The target was a bacterial stress-response A/B barrel domain-containing protein.

Target sequence: MITHIVMWRLKDENKEANKLEIKRLLEDLKGKIEVLESIAVSFNDPQSDPKNFEVILHTTFKNLQDLDIYAKHPEHLKVVDFIKSVVTERVAIDY

Starting antibody Fv, numbered sequentially along its heavy (H:) and light (L:) chains: VH: QVQLVQSGAEVKKPGSSVKVSCKASGYTFSDYGIHWVRQAPGQGLEWMGEILPRYSATDYNQRFKGRVTITADESTSTAYMELSSLRSEDTAVYYCARINYALIGALDIWGQGTLVTVSS VL: DIVMTQTPLSLSVTPGQPASISCRSSQSLLDSYGYRSLHWYLQKPGQSPQLLIYEASNRLSGVPDRFSGSGSGTDFTLKISRVEAEDVGVYYCMQLVQPPRTFGQGTKLEIK

Folding the sequences together gives this model.
Amino acid sequence: MITHIVMWRLKDENKEANKLEIKRLLEDLKGKIEVLESIAVSFNDPQSDPKNFEVILHTTFKNLQDLDIYAKHPEHLKVVDFIKSVVTERVAIDY
Amino acid sequence: QVQLVQSGAEVKKPGSSVKVSCKASGYTFSDYGIHWVRQAPGQGLEWMGEILPRYSATDYNQRFKGRVTITADESTSTAYMELSSLRSEDTAVYYCARINYALIGALDIWGQGTLVTVSS
Amino acid sequence: DIVMTQTPLSLSVTPGQPASISCRSSQSLLDSYGYRSLHWYLQKPGQSPQLLIYEASNRLSGVPDRFSGSGSGTDFTLKISRVEAEDVGVYYCMQLVQPPRTFGQGTKLEIK
């Protein structure tokens, strides 16, 4: 099993609306990408440190080959096009 | 059939503005990004900017320093590129093109091009 | 900005002979999401650009199999195994890894 975690910081413009749209778009991938075993998006707690990353993606795959299929999938690329337009920073870890 | 149809050729004076339209048909306009590319006579291709129509999310080539404004009207499935403070070196053919995510972000459909001539 | 350098800038080829066009980028074209965002276009005389090869090596449906693309990282190649008269035009590579999106200078292919 491979766990793929991504975190983002957002641009200031329309931040709350954009966080909700990121969640909607990413979680909708569950029904569109067969190799995607689980997906969930969460937000930094409003009462926590505001300097933390603002959005987290948690995904799971059978193996690294399936993660690569997900990464290159046209439905994922469509979501990435939007995410890149509203974020300033991205970090990731696979384990 | 998927196509992008652009507005007709224009002749402009230096210092004026031009607004080129790009009407999409045959696909869901709001789901795909539109890019703008220009080509001066005898020259190569130069990217000007892009828009995600559903979100009005834009990005611009800094070469144009705020002279370019890209917009989209979902109700008419039309994207627009406006270039202001025109100079003679802005004489070019202006293309719109659609990004295709099934083709890993390639620009698969191009408009026919719009010639903008800037002369005094 | 990612600089895209094409070589040669001009080719004159006898029909039936092979042609090869190089595209080199100033930075890797593998983006943080795992895409090789390098695409090849042909602009025939008087026409809009048309897509030939996407993600470095994938031939668009309808493009003759004499066209092939290869490469990774910063070094990419478009090959035509047997040039035909209809292949005349200007070939461009393009990156969409990051804004500003950039093209190579173009390679003009002519029939000798």
């Amino acid at each position: 099993m491979i766990t793929h975690i991504v975190m983002w910081r957002l641009k200031d413009e329309n931040k709350e609306a954009n966080k909700l749209e990121i969640k909607r778009l990413l979680e909708d991938l569950k029904g569109k990408i067969e190799v995607l075993e689980s997906i969930a998006v969460s937000f930094n707690d409003p009462q926590s440190d505001p300097k933390n990353f603002e959005v987290i993606l948690h995904t799971t795959f059978k193996n690294l080959q399936d993660l690569d299929i997900y990464a290159k999938h046209p439905e994922h690329l469509k979501v990435v096009d939007f995410i890149k337009s509203v974020v300033t920073e991205r970090v990731a870890i696979d384990y | 059939q998927v196509q992008l149809v652009q507005s007709g050729a224009e002749v402009k004076k230096p210092g004026s503005s031009v607004k080129v339209s790009c009407k999409a048909s045959g696909y869901t306009f709001s789901d795909y990004g539109i890019h703008w590319v220009r080509q001066a006579p005898g020259q190569g291709l130069e990217w000007m900017g892009e828009i995600l129509p559903r979100y009005s999310a834009t990005d611009y080539n800094q070469r144009f320093k705020g002279r370019v404004t890209i917009t989209a009207d979902e109700s008419t499935s039309t994207a627009y590129m406006e270039l202001s403070s025109l100079r003679s070196e802005d004489t070019a053919v202006y293309y719109c093109a659609r990004i295709n995510y099934a083709l890993i972000g390639a620009l698969d459909i191009w408009g026919q091009g719009t010639l903008v001539t800037v002369s005094s | 900005d990612i600089v895209m350098t094409q070589t040669p800038l001009s080719l004159s080829v006898t029909p039936g002979q092979p042609a090869s066009i190089s595209c080199r980028s100033s930075q890797s074209l593998l983006d943080s999401y795992g895409y090789r965002s390098l695409h090849w276009y042909l602009q025939k005389p008087g026409q809009s650009p048309q897509l030939l090869i996407y993600e470095a090596s994938n031939r668009l449906s309808g493009v003759p199999d004499r066209f092939s693309g290869s490469g990774s990282g910063t070094d990419f190649t478009l090959k035509i195994s047997r040039v035909e008269a209809e292949d005349v035009g200007v070939y461009y590579c393009m990156q969409l890894v990051q804004p500003p999106r950039t093209f190579g200078q173009g390679t003009k292919l002519e029939i000798k």

All structures and effects described here are computed predictions, not measurements, and real binding may differ.

The first mutant combined H:Y55F and L:Y35L. On the target, whose residues carry no prefix, H:Y55 had hydrogen-bonded to E21 and lain against F82, while L:Y35 had bonded to the A71 backbone and touched K72 and L77. The modelled interface deteriorated sharply, and the antibody could not be placed reliably. Both swaps removed a bonding hydroxyl, a possible cause.

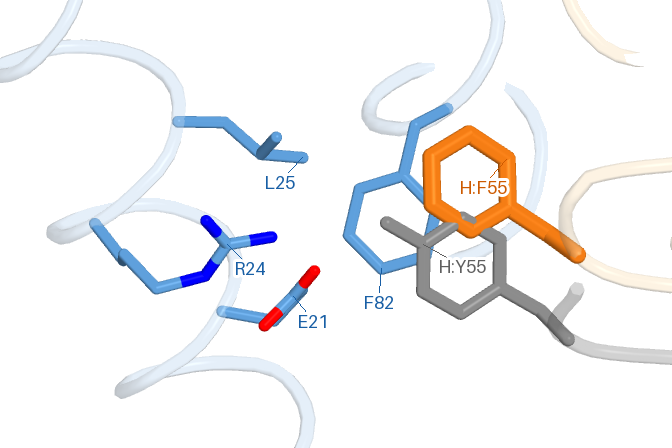
H:Y55F near target E21 and F82, with the old side chain gray, the new one orange and target residues blue. The close-ups each come from a single predicted structure, whose polar contacts are dashed; only those that persist from model to model count as bonds in the text.

H:Y32W and H:L52W enlarged a tyrosine that grazed K78 and a leucine that rested on D81 and F82. A large deterioration followed, leaving no dependable pose. Two tryptophans may have been too bulky here.

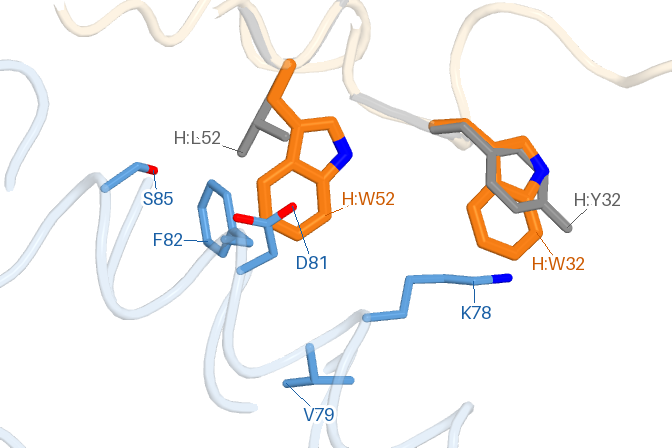
H:Y32W and H:L52W overlaid on the earlier pose, near target K78, D81 and F82.

Next came H:I99G and L:S32L. The isoleucine had brushed D81, and the serine had made a backbone hydrogen bond to R90. The modelled interface improved greatly, and this mutant became the reference, the design on which further swaps were built. L:L32 lay against E89 and R90, while H:G99 made no lasting contact. H:D31 gained a salt bridge to K78, H:L52 loosened its hold, and H:E50 no longer sat near the like-charged D81. Added packing and reduced repulsion may both have helped, but neither swap was tested alone.

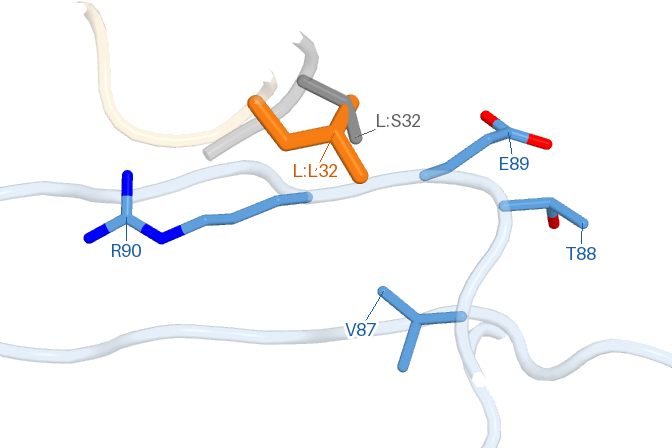
L:S32L near target E89 and R90, with the old binder overlaid on the new pose.

L:Y33I and L:Y35H changed two CDR-L1 tyrosines. The first had hydrogen-bonded to W8 and nestled against V80, K84 and R90; the second had touched L77. The modelled interface deteriorated severely. No trustworthy pose emerged, perhaps because a short, branched isoleucine could not cover the same surface as the L:Y33 ring.

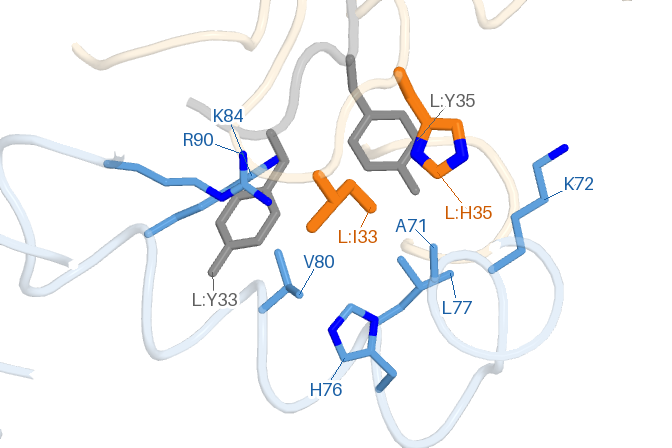
L:Y33I and L:Y35H beside target L77, V80, K84 and R90.

H:A102L lengthened an alanine that just reached L77, and L:Y33F removed the hydroxyl from the tyrosine bonded to W8. The modelled interface was essentially unchanged, and neither swap was kept. H:L102 met P74, while L:F33 retained the ring's packing and added I83. The W8 bond therefore looked dispensable, unless the new packing masked its loss.

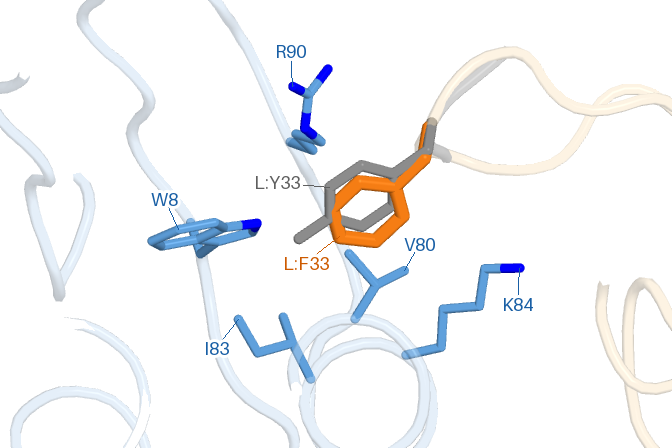
L:Y33F among target W8, V80, I83, K84 and R90.

In H:Y55L with H:Y101L, leucines replaced the tyrosine on E21 and F82 and the CDR-H3 tyrosine spanning L77, K78 and D81. The result was a steep deterioration, with no credible placement. Broad rings probably covered these helical surfaces better than leucines could.

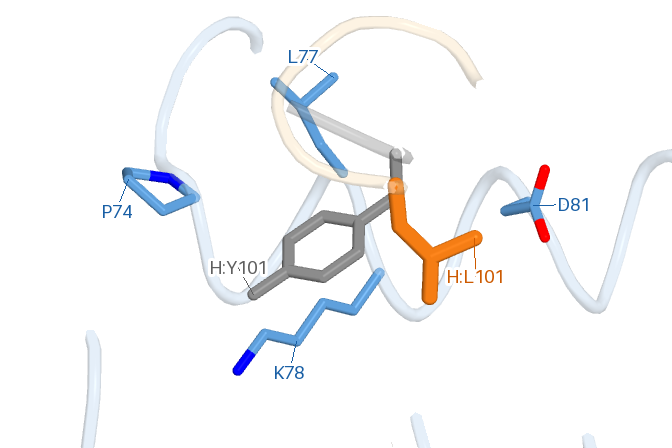
H:Y101L facing target L77, K78 and D81.

L:Y33F returned alongside L:Y35R, altering the partners of W8 and L77, respectively. This time the modelled interface deteriorated heavily. L:F33 packed as it had before, but L:R35 only skimmed L77, and H:Y55 lost its E21 bond while gaining contact with L25. Since phenylalanine had been tolerated earlier, suspicion fell on the arginine, a charged group beside a hydrophobic residue.

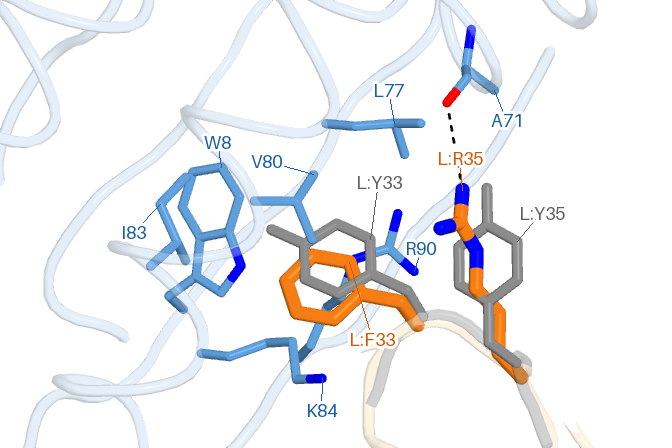
L:Y33F and L:Y35R with target W8, L77, V80 and K84.

Within CDR-H2, H:L52I changed a leucine in faint contact with D81 and S85, and H:Y55W changed the tyrosine on E21 and F82. Deterioration was pronounced, and the pose became uncertain. Tryptophan, larger and without a hydroxyl, may have fitted the tyrosine's site poorly.

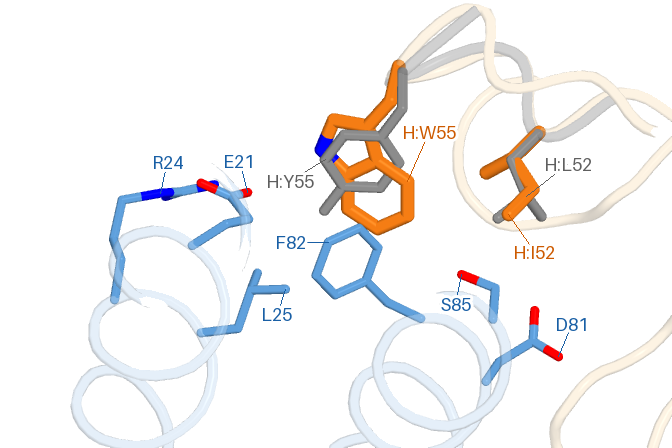
H:L52I and H:Y55W overlaid on the earlier pose, near target E21, F82 and S85.

The single swap L:D31E extended the aspartate that formed a salt bridge with K84. Although the charge was preserved, the modelled interface deteriorated drastically and gave no reliable pose. The site apparently depended on side-chain length as well as charge.

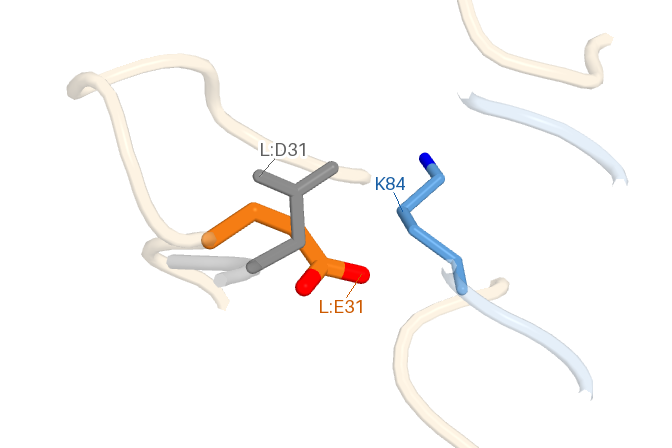
L:D31E overlaid on the earlier pose beside target K84.

L:L32D and L:Y33D put acids in place of the leucine on E89 and R90 and the tyrosine among W8, V80, K84 and R90. The modelled interface deteriorated greatly. L:D32 made a backbone hydrogen bond to R90, and L:D33 formed salt bridges with K84 and R90. Those charge pairs seemingly could not repay the loss of ring packing and the cost of stripping water from the acids.

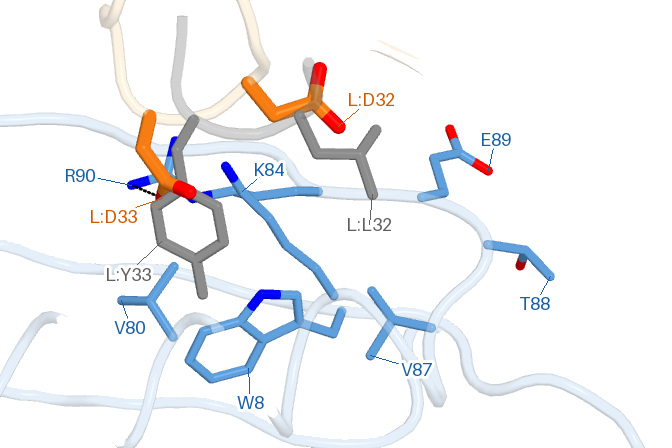
L:L32D and L:Y33D near target V80, K84, E89 and R90.

H:R54Y, at a position without stable target contact, was paired with L:Y35M, at the tyrosine on L77. The pair caused a major deterioration. H:Y54 grazed target K32, L:M35 let go of L77, and H:Y55 traded E21 for L25. Either loss could have contributed.

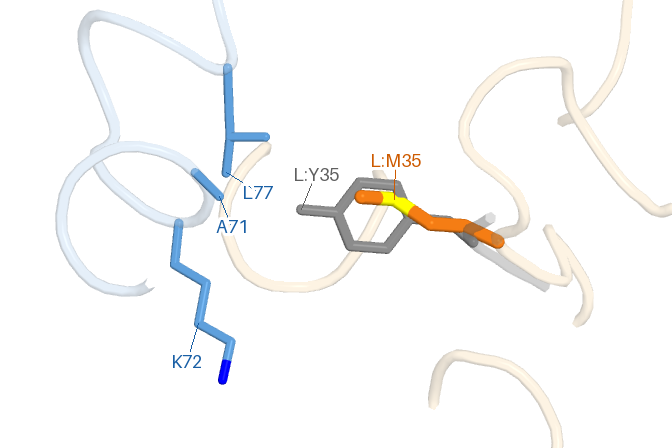
L:Y35M near target A71, K72 and L77.

H:G33H added a side chain where a CDR-H1 glycine had made no persistent contact. The modelled interface improved, making this mutant the reference. The histidine hydrogen-bonded to D81, and probably helped by giving that carboxylate a polar partner without displacing other contacts.

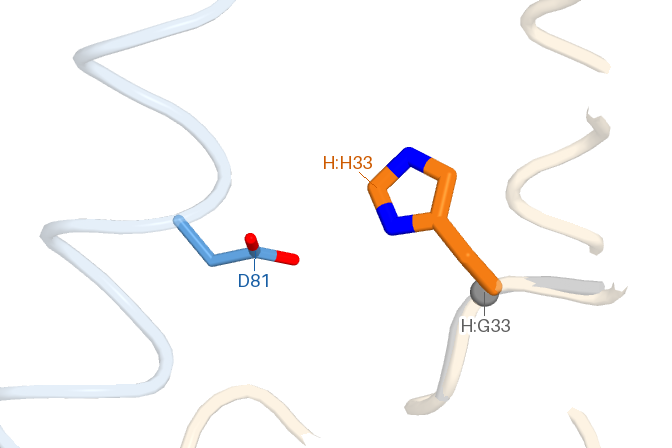
H:G33H beside target D81.

H:Y101M replaced the ring on L77, K78 and D81, while H:I104D replaced an isoleucine that brushed K84. The modelled interface deteriorated sharply. H:D104 formed a salt bridge with K84, but H:M101 missed K78, and H:Y55 came away from both E21 and F82. The lost tyrosine contacts likely outweighed the added charge pair.

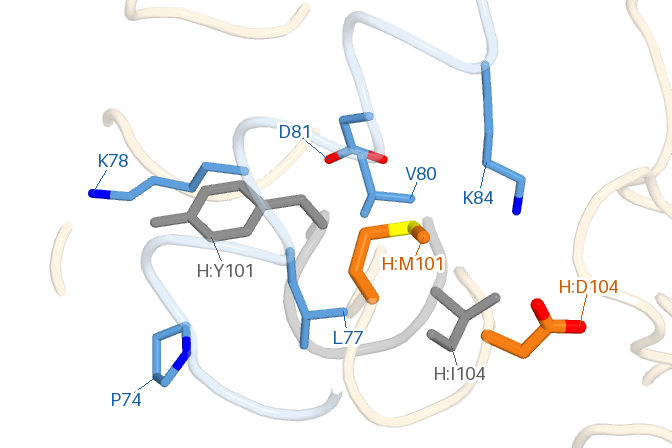
H:Y101M and H:I104D along target L77, K78, D81 and K84.

Another mutant joined L:L32D, at the leucine touching E89, with L:Y33W, at the tyrosine bonded to W8. Here the modelled interface deteriorated. L:D32 made a backbone hydrogen bond to R90, and L:W33 covered V80, I83, K84 and R90 without bonding to W8. Keeping a ring may explain why the setback was smaller than with two aspartates.

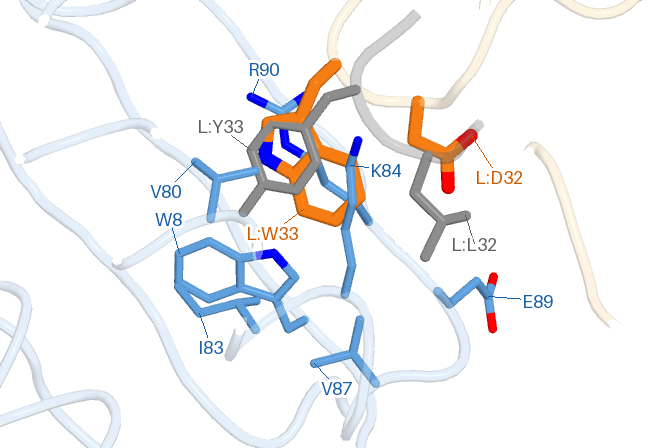
L:L32D and L:Y33W near target W8, V80, K84 and R90.

H:A57L and H:A102L enlarged two alanines, the first without a steady partner and the second barely reaching L77. With both leucines the modelled interface improved, and the pair entered the reference. H:L57 settled against F82 and S85, and H:L102 against P74, presumably burying more nonpolar surface. H:A102L had brought no net gain alongside L:Y33F, which hinted at a role for H:L57 without isolating it.

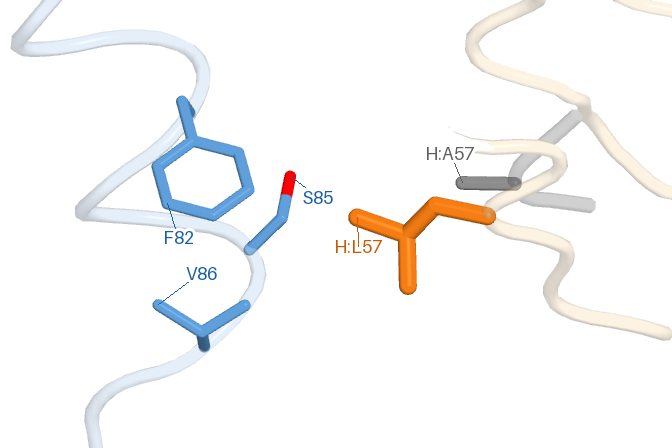
H:A57L next to target F82, S85 and V86.

L:Y33K alone replaced the tyrosine that contacted W8, V80, K84 and R90. The modelled interface deteriorated severely, and no convincing pose remained. Lysine removed the ring and would have put a positive charge near K84 and R90, a likely source of repulsion.

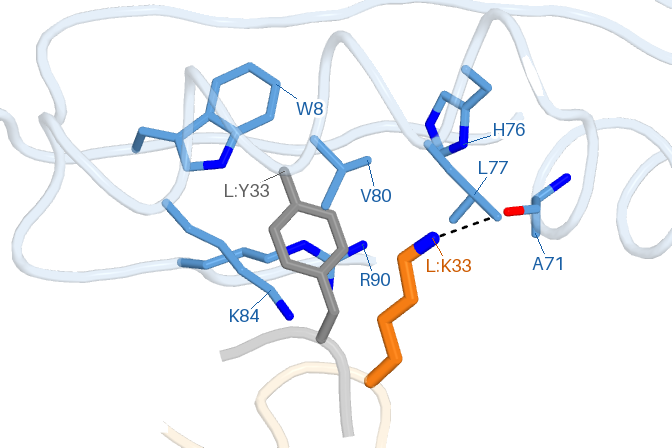
L:Y33K amid target W8, V80, K84 and R90.

H:H33F and L:L32D exchanged the histidine bonded to D81 and the leucine then resting on R90. The modelled interface held about level, so the reference stayed. H:F33 leaned on D81, L:D32 touched R90 and made a backbone hydrogen bond to it, and L:Y33 lost its W8 bond. Both positions seemed able to use either packing or hydrogen bonding, though opposing effects could have cancelled.

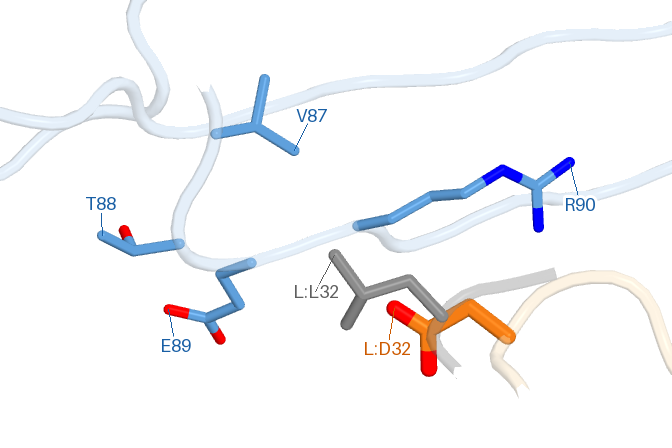
L:L32D beside target E89 and R90.

H:Y101H and L:Y33N put smaller polar residues in place of the tyrosine on L77, K78 and D81 and the one on W8, V80, K84 and R90. The modelled interface deteriorated relative to the reference. H:H101 kept the same partners, whereas L:N33 retained only R90, making the light-chain swap the likelier cause.

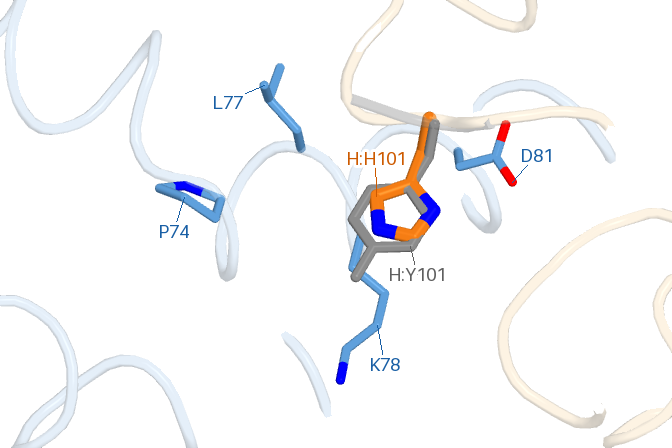
H:Y101H against target L77, K78 and D81.

The best design overall carried H:G33H, H:A57L, H:I99G, H:A102L and L:S32L, and its confidently modelled interface was greatly improved over the start: VH: QVQLVQSGAEVKKPGSSVKVSCKASGYTFSDYHIHWVRQAPGQGLEWMGEILPRYSLTDYNQRFKGRVTITADESTSTAYMELSSLRSEDTAVYYCARGNYLLIGALDIWGQGTLVTVSS VL: DIVMTQTPLSLSVTPGQPASISCRSSQSLLDLYGYRSLHWYLQKPGQSPQLLIYEASNRLSGVPDRFSGSGSGTDFTLKISRVEAEDVGVYYCMQLVQPPRTFGQGTKLEIK

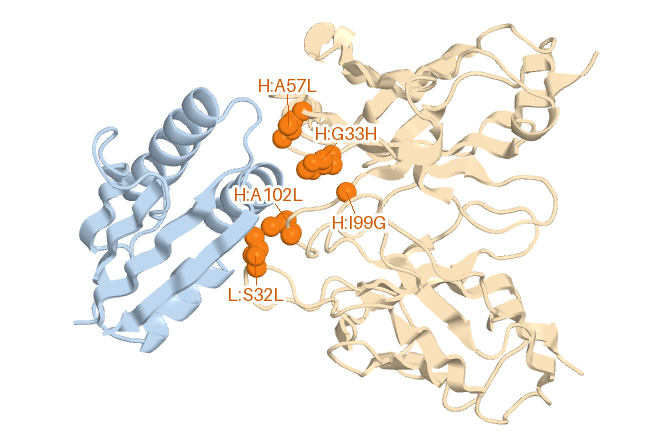
The whole final complex, with the target pale blue, the binder pale orange and side chains that differ from the start as orange spheres.

Taken together, the predictions favored aromatic rings on the target's helical face: H:Y55 on E21 and F82, H:Y101 across L77, K78 and D81, and tyrosine or phenylalanine at L:33 against V80, K84 and R90. Around these they favored short acids, L:D31 for K84 and H:D31 for K78, and a histidine, or possibly phenylalanine, at H:33 to reach D81. Leucines at H:57, H:102 and L:32 extended the packing to F82 and S85, P74, and R90, respectively, accompanied by glycine at H:99.

The predictions disfavored glutamate at L:31 and lysine at L:33, each tested alone. Paired swaps also argued against other non-aromatic residues at L:33 and against replacing H:Y55, H:Y101 or L:Y35, even when the mutant gained a salt bridge.